Student: An isoleucine on one strand of the target meets the binder with both its side chain and its backbone. The target is a bacterial multi-ubiquitin domain-containing protein, and the design is an 80-residue helical minibinder.

Target: MNDEIEDVKDAIRSGRDVREHGPYLIQVGNDQLEYRPVKLEDPVPTGRQILEAAGYRPIEEHVVFQVLLSGLLEELRPDETTDLRTRGVEAFLIFRSDRSFRFELDGRIFEWGGTRISGLTLKKLAAVDLATYGVWLEVHRGEDQRIGDQELFDLSRPGVERFFTGIVETTEG

Starting binder: ETLDERAWRAARTPEEKQAVVERFEKREAHFLSLLPYFAERMAEFAAEGDPGGLARVQGRFLFNRRVFVKSKAFLEREAQ

Predicted complex (target, then binder):
């Protein structure tokens, strides 16, 4: 039990104020939305401070995204600050990349820090039931392409891919 | 048989049956939040003169709607 460490995600989820002074526990995730706790002292960290606290080097090869309460992602530049006490940012994602990519998923535009994304990760971003939903890529004038859970889709091509989720009907539980 | 119908029939306790209903309601709300997207996409395919694309997105919408309508009718009958 870490009575003296303020868990930012827990504060947000429970509706309580985030403590004015650290240390804080923030959630830092990878390109598969797998999160781990990371300790930070500064209530108003920069992207650089988050990268350093999470142990990512070299700084310039990584990009930080804020996970907003809406579920959308917003880049946090290395010198840009974010205030943990506003309760507007639920977690952070870190990518080894020097650019961001865009795609559409169920009508919402996402920015993404990786060159690739899995079908499972797309379903997590869509906030759909992972067991009963599938995800597809719209194919212009052709059959839409089912993206498997472990299948990695390359976002580095020009354009904005359009993904959508839907129920996969089955007789199995 | 929809997945919701199967889950309901497999549930053994009132708590498990309630969980099926709540899970269905969340999935239905999500589907309904996508209605503007379906409408916009259908309009785009129609404007592009892409009847194949239009048919596919219509089929996707109708299939998902059919599943939710069927599950909802089933769950409402069982709650009577």
């Amino acid at each position: 039990m870490n009575d003296e460490i303020e868990d930012v995600k827990d504060a947000i989820r429970s509706g309580r104020d985030v403590r004015e002074h650290g240390p804080y526990l923030i959630q830092v995730g990878n390109d598969q939305l797998e999160y781990r706790p990371v300790k930070l002292e500064d209530p108003v960290p920069t992207g650089r401070q988050i990268l350093e606290a999470a142990g990512y080097r070299p700084i310039e090869e990584h990009v930080v995204f804020q996970v907003l309460l809406s579920g959308l992602l917003e880049e946090l530049r290395p010198d840009e600050t974010t205030d943990l006490r506003t309760r507007g940012v639920e977690a952070f994602l870190i990518f080894r990349s020097d650019r961001s990519f865009r795609f559409e998923l169920d009508g919402r535009i996402f920015e993404w820090g990786g060159t690739r994304i899995s079908g499972l990760t797309l379903k997590k971003l869509a906030a759909v039931d992972l067991a009963t939903y599938g995800v597809w890529l719209e194919v212009h004038r052709g059959e839409d392409q089912r993206i498997g859970d472990q299948e990695l889709f390359d976002l580095s091509r020009p354009g904005v891919e359009r993904f959508f989720t839907g129920i996969v009907e089955t007789t199995e539980g | 048989e929809t997945l919701d119908e199967r889950a309901w029939r497999a549930a053994r306790t009132p708590e498990e049956k309630q969980a099926v209903v709540e899970r269905f309601e969340k999935r239905e709300a999500h589907f309904l939040s996508l209605l503007p997207y379906f409408a916009e996409r259908m309009a785009e395919f129609a404007a592009e003169g892409d009847p194949g694309g239009l048919a596919r997105v219509q089929g996707r919408f109708l299939f998902n709607r059919r599943v939710f309508v069927k599950s909802k009718a089933f769950l409402e009958r069982e709650a009577q």

How should I read the comparisons between variants?

Tutor: The structures are predicted, and every verdict on binding is computed from their interfaces rather than measured. Your isoleucine is the target's I167. Each variant makes one replacement in the template, meaning the best design so far, and is compared with it.

Student: On the binder's helix 2, R41 forms a salt bridge with target E138 and lies against target R162, despite their like charges. What does R to H at position 41 do?

Tutor: Predicted affinity falls, and the template stays. The variant cannot be placed reliably on the target, so its contacts are unknown. Histidine is shorter and mostly neutral, and probably cannot maintain the salt bridge.

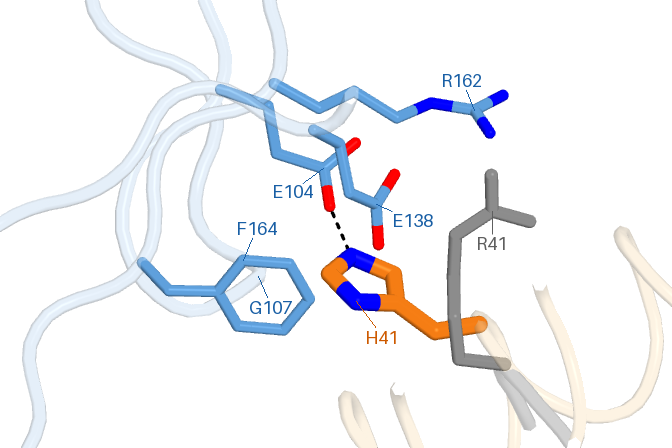
R to H at position 41, with the old side chain gray, the new one orange, and target residues including E138 and R162 blue. Dashes in these pictures mark polar contacts in a single prediction; some don't hold up in repeat predictions, and the text doesn't count them.

Student: E48, on the same helix, just grazes target H140. What about E to D at position 48?

Tutor: Predicted affinity is about the same, so E48 stays. Aspartate keeps the charge but finds no lasting contact, which suggests that the brush with H140 contributes little.

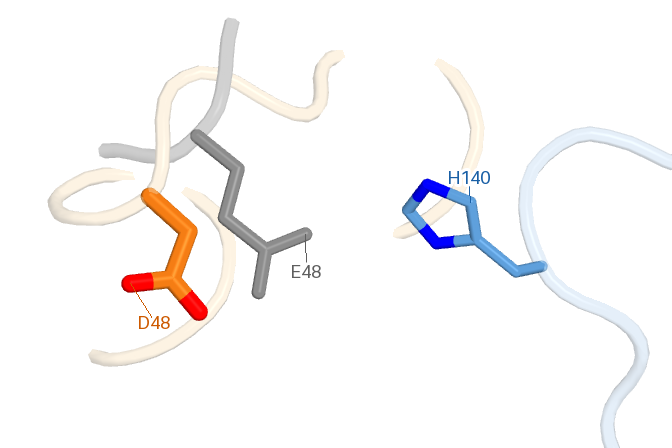
E to D at position 48, beside target H140.

Student: L34 on helix 2 rests against target D106. How does L to F at position 34 fare?

Tutor: This variant is expected to be a weaker binder and is set aside. Its binding arrangement is uncertain, though a broad, rigid ring may fit poorly against that target loop.

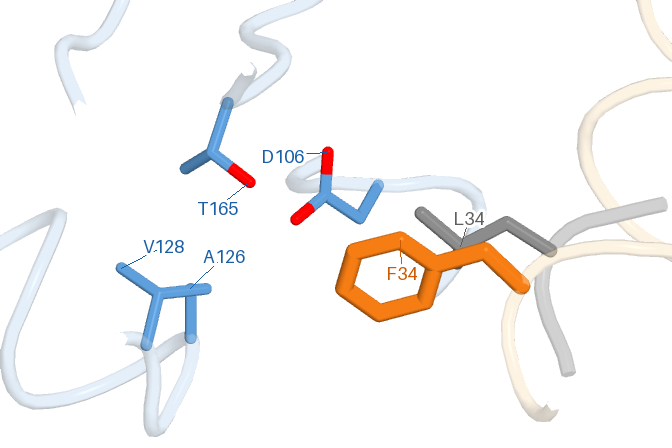
L to F at position 34, with target D106, A126, V128 and T165.

Student: On helix 3, R60 lies against target F164. What happens with R to F at position 60?

Tutor: Predicted affinity falls, so arginine remains. No dependable structure shows where the new ring goes. Arginine can lay its flat, charged end against an aromatic face, and phenylalanine may lack the flexibility or charge that suits this spot.

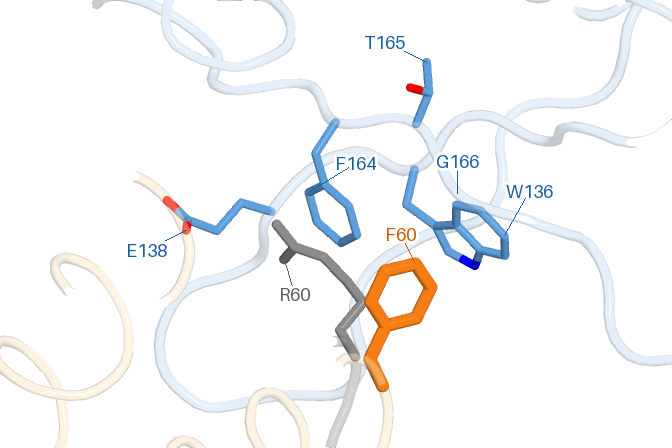
R to F at position 60, near target W136, E138 and F164.

Student: T2, in the binder's opening loop, has no regular partner on the target. And T to K at position 2?

Tutor: Expected binding is essentially unchanged, and the template keeps threonine. Lysine finds no steady partner either, as one might expect outside the interface.

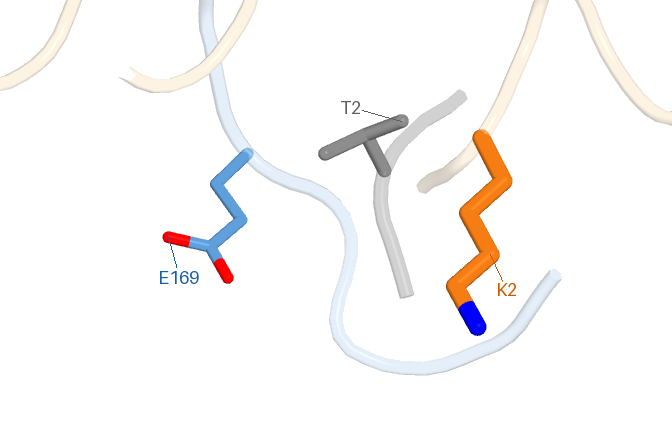
T to K at position 2, with target E169.

Student: N64 on helix 3 hydrogen-bonds to the backbone of target I167. What comes of N to V at position 64?

Tutor: A weaker binder is expected, and valine is not kept. The complex is too uncertain to read contacts from. Valine's short, branched side chain cannot form a hydrogen bond, which may make it a poor neighbor for exposed backbone.

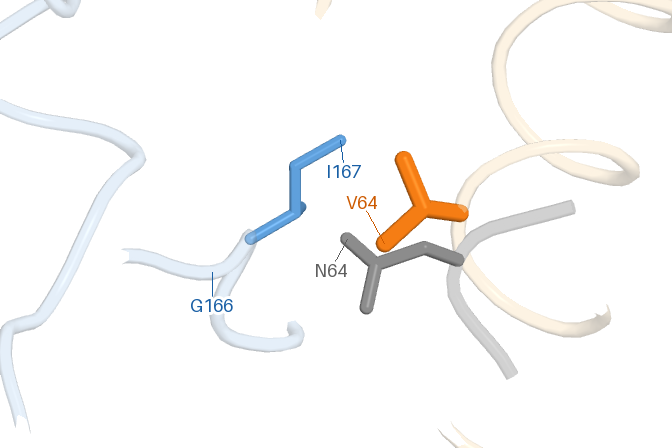
N to V at position 64, beside target G166 and I167.

Student: R56 on helix 3 hydrogen-bonds to the target backbone at V139 and G142 and forms a salt bridge with D144. What about R to M at position 56?

Tutor: Predicted affinity falls, leaving the template as it is. No clear binding position emerges. Methionine is long but has neither the charge nor the hydrogen-bond donors of arginine, so losing those polar links is the likely cost.

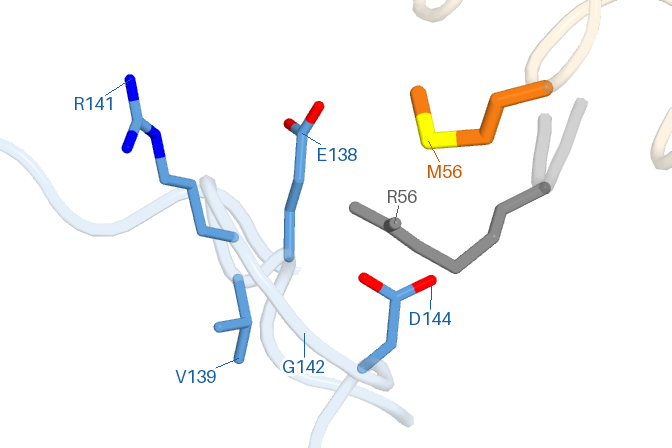
R to M at position 56, near target V139, G142 and D144.

Student: On helix 1, L3 nestles against target T132 and T170. How does L to K at position 3 compare?

Tutor: It is expected to be a weaker binder, so leucine stays. Lysine's contacts cannot be assigned with confidence. Perhaps the threonines suit a nonpolar neighbor better than a charge that needs water around it.

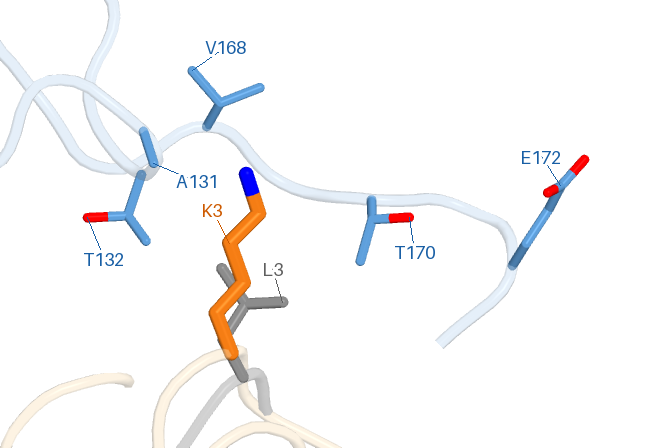
L to K at position 3, near target T132 and T170.

Student: Back at binder R60 and its contact with target F164, what does R to Y at position 60 give?

Tutor: Predicted affinity falls, and R60 is retained. The placement is again unreliable. Both aromatic replacements lose, with or without a hydroxyl, which suggests that arginine offers something these rings lack.

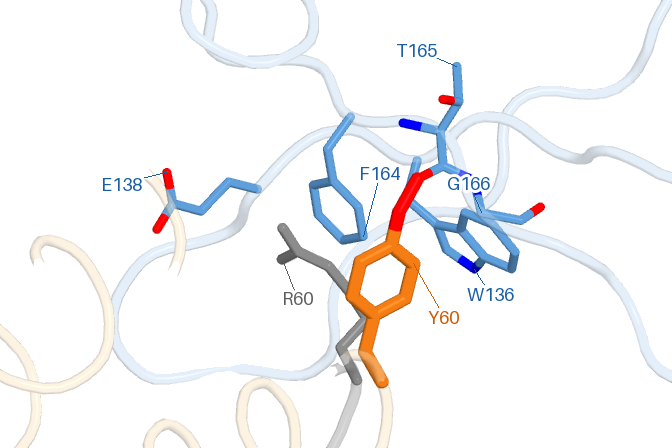
R to Y at position 60, near target W136, E138 and F164.

Student: R27 on helix 2 leans on target Y133. What happens with R to F at position 27?

Tutor: Predicted affinity rises, and this variant becomes the template. F27 touches both Y133 and I167 on the target, plausibly covering a hydrophobic patch better than arginine does. Elsewhere, binder H30 gains a hydrogen bond to target D106, while binder N64 loses its hydrogen bond to I167 and binder F68 loses its packing there. A favorable replacement can thus come with lost contacts as well as new ones.

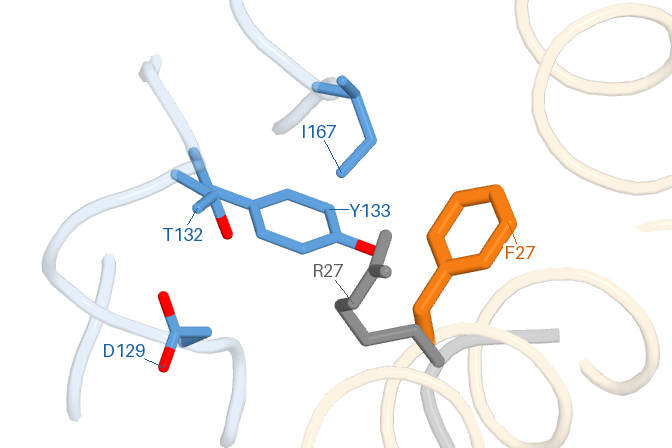
R to F at position 27, with target D129, T132, Y133 and I167.

Student: In this template, R6 on helix 1 only skims target T170. What about R to Q at position 6?

Tutor: Predicted affinity holds level, so R6 stays. Glutamine makes the same faint contact, and the charge seems to matter little here.

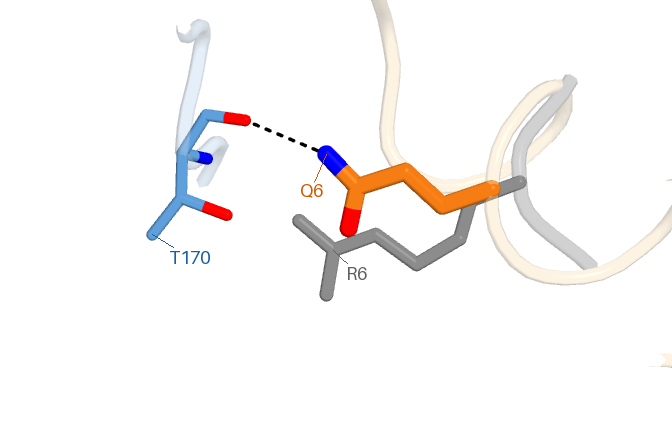
R to Q at position 6, beside target T170.

Student: Binder L34 still sits against target D106. What does L to M at position 34 do?

Tutor: The variant is expected to be a stronger binder, and M34 joins F27 in the template. Methionine keeps the D106 contact, and binder H30 gains a hydrogen bond to target Y133. Since phenylalanine fares worse here, albeit in an earlier template, a slender, flexible chain may settle against the loop more easily than a branched or ringed one.

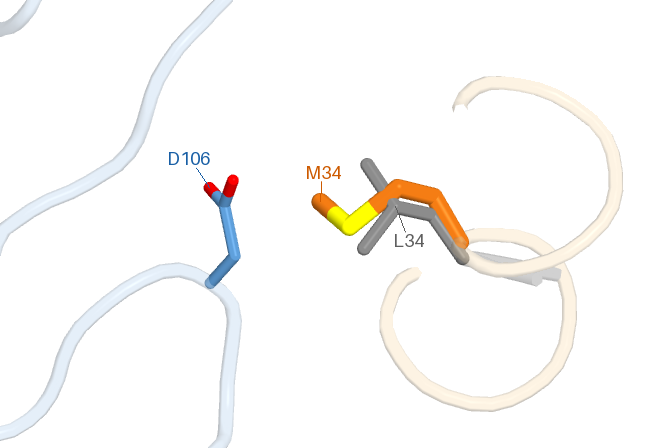
L to M at position 34, beside target D106.

Student: R23 on helix 2 lies along target D129 and T132. How about R to S at position 23?

Tutor: Predicted affinity falls, and arginine is kept. Serine hydrogen-bonds to D129 but gives up the packing against both residues. The new bond apparently does not repay the surface that the longer side chain covers.

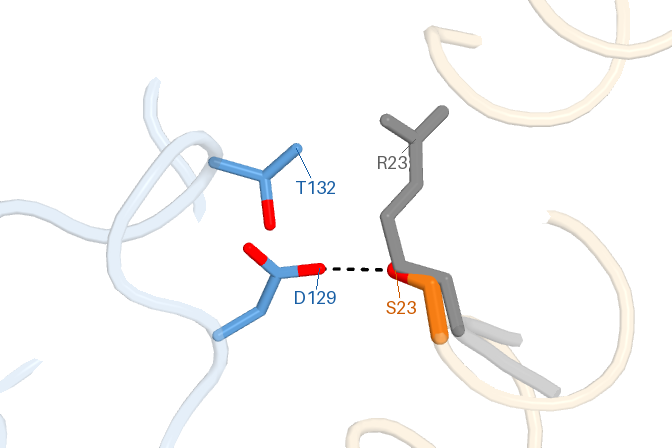
R to S at position 23, with target D129 and T132.

Student: E40 on helix 2 makes no consistent contact with the target. What follows from E to R at position 40?

Tutor: There is no appreciable change in predicted affinity, and E40 remains. Arginine only just reaches target G107, so the reversed charge probably lies too far out to matter.

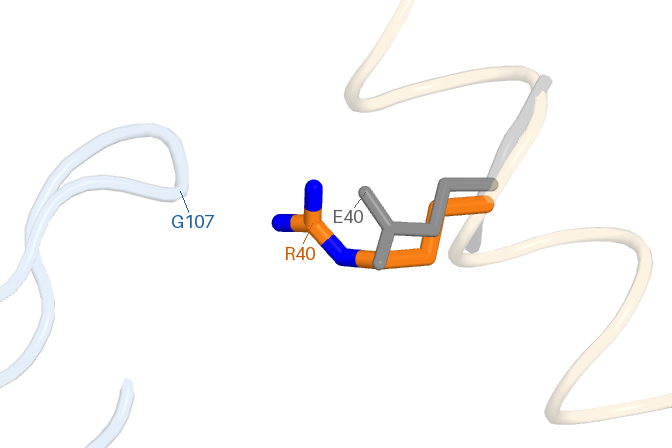
E to R at position 40, near target G107.

Student: Binder N64 now only brushes target G166 and I167. What about N to H at position 64?

Tutor: Predicted affinity rises, and H64 is carried forward with F27 and M34. Histidine fits against G166 and I167 and hydrogen-bonds to the I167 backbone. Its ring offers both a packing surface and a polar group, which may explain why it helps where valine does not. Meanwhile, binder F27 and H30 lose their packing against target Y133, and H30 also loses its hydrogen bond to it.

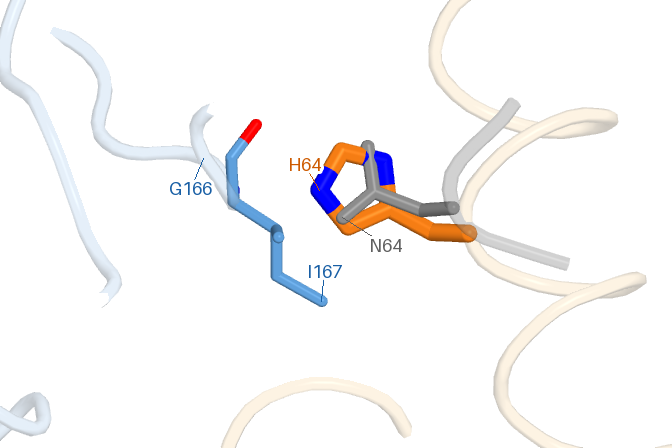
N to H at position 64, beside target G166 and I167.

Student: Binder R41 still pairs with target E138 and rests on target R162. What happens with R to F at position 41?

Tutor: This is expected to be a far weaker binder, so the template keeps arginine. Phenylalanine still touches R162, but the salt bridge to E138 is gone. Binder F45 gains contact with E138 and binder R56 gains a salt bridge to target D144, without making up the loss. Together with the histidine variant, this points to the charge pairing as the main contribution of R41.

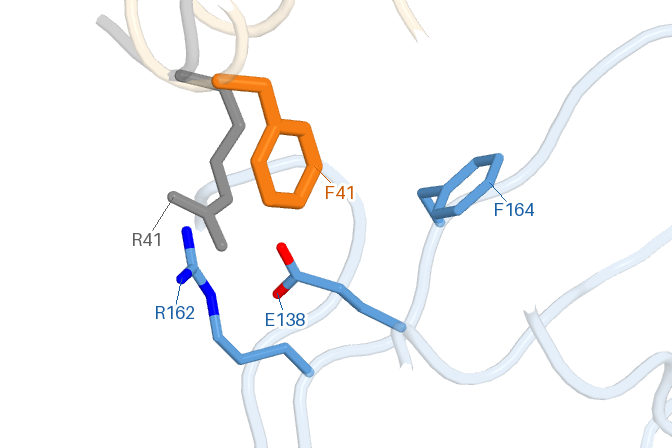
R to F at position 41, with target E138, R162 and F164.

Student: Binder F27 now rests on target I167. How does F to L at position 27 turn out?

Tutor: Predicted affinity falls, and F27 stays. Leucine also touches I167, so the contacts alone do not explain the difference. With both leucine and arginine behind phenylalanine, the broad nonpolar ring may simply fill this space better.

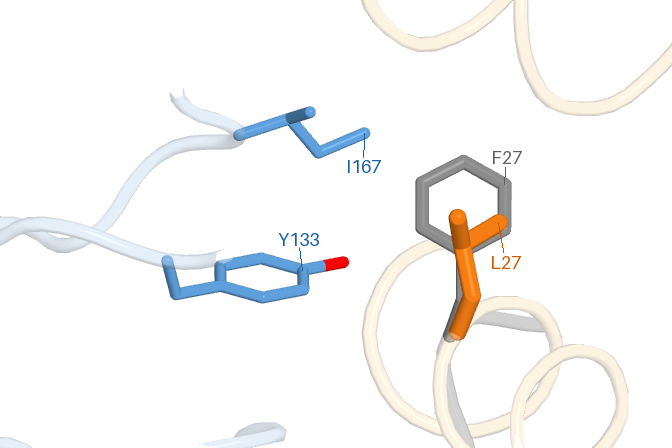
F to L at position 27, with target Y133 and I167.

Student: H30 on helix 2 hydrogen-bonds to target D106 and T165 and lies against target V128. What does H to R at position 30 do?

Tutor: Predicted affinity is much the same, so H30 is retained. Arginine forms a salt bridge with D106, hydrogen-bonds to the backbone of target A126 and still touches V128. However, the T165 bond disappears, and binder R23 loses its packing against target D129 and T132. The gains and losses may roughly cancel.

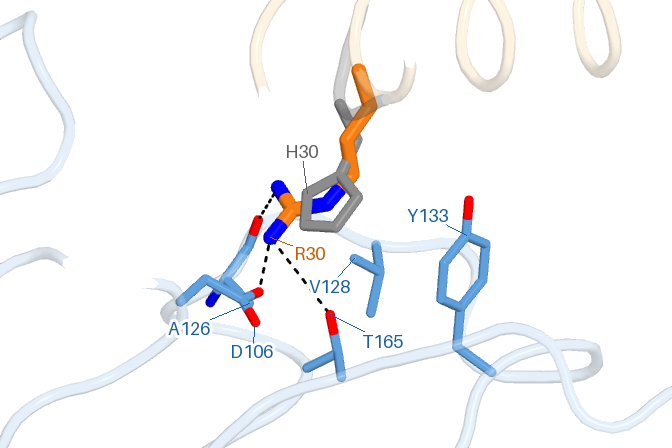
H to R at position 30, near target D106, A126, V128 and T165.

Student: Which design comes out best overall?

Tutor: It is the template carrying R to F at position 27, L to M at position 34 and N to H at position 64. It is expected to be a far stronger binder than the starting design, and its interface is predicted with confidence.

Final binder: ETLDERAWRAARTPEEKQAVVERFEKFEAHFLSMLPYFAERMAEFAAEGDPGGLARVQGRFLFHRRVFVKSKAFLEREAQ

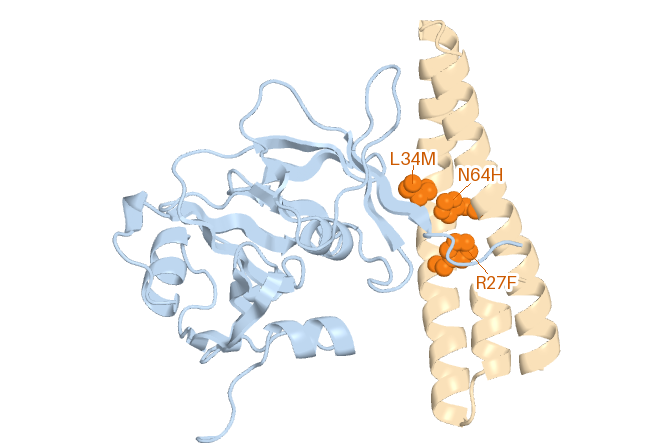
The whole final complex, with the target pale blue, the binder pale orange and the side chains that differ from the start as orange spheres.

Student: What does this target want from a binder, then?

Tutor: The predictions favor close packing around target I167, supplied by binder F27, F63, H64 and V67. Among the residues tried, position 27 does best with an aromatic ring, and position 64 with a side chain that both packs and hydrogen-bonds to the target backbone. Beside target D106, they favor flexible methionine at position 34 and accept either histidine or arginine as a polar partner at position 30.

They also favor keeping the binder's arginines at position 41 for the salt bridge with target E138, at 56 for the backbone around G142, at 60 against F164, and at 23 along D129 and T132. Leucine at position 3 suits target T132.

The replacements to avoid are those that take these arginines away, especially phenylalanine at 41, along with phenylalanine at 34, valine at 64, leucine at 27 and lysine at 3. Those tried at the peripheral binder positions 2, 6, 40 and 48 leave predicted affinity about where it is.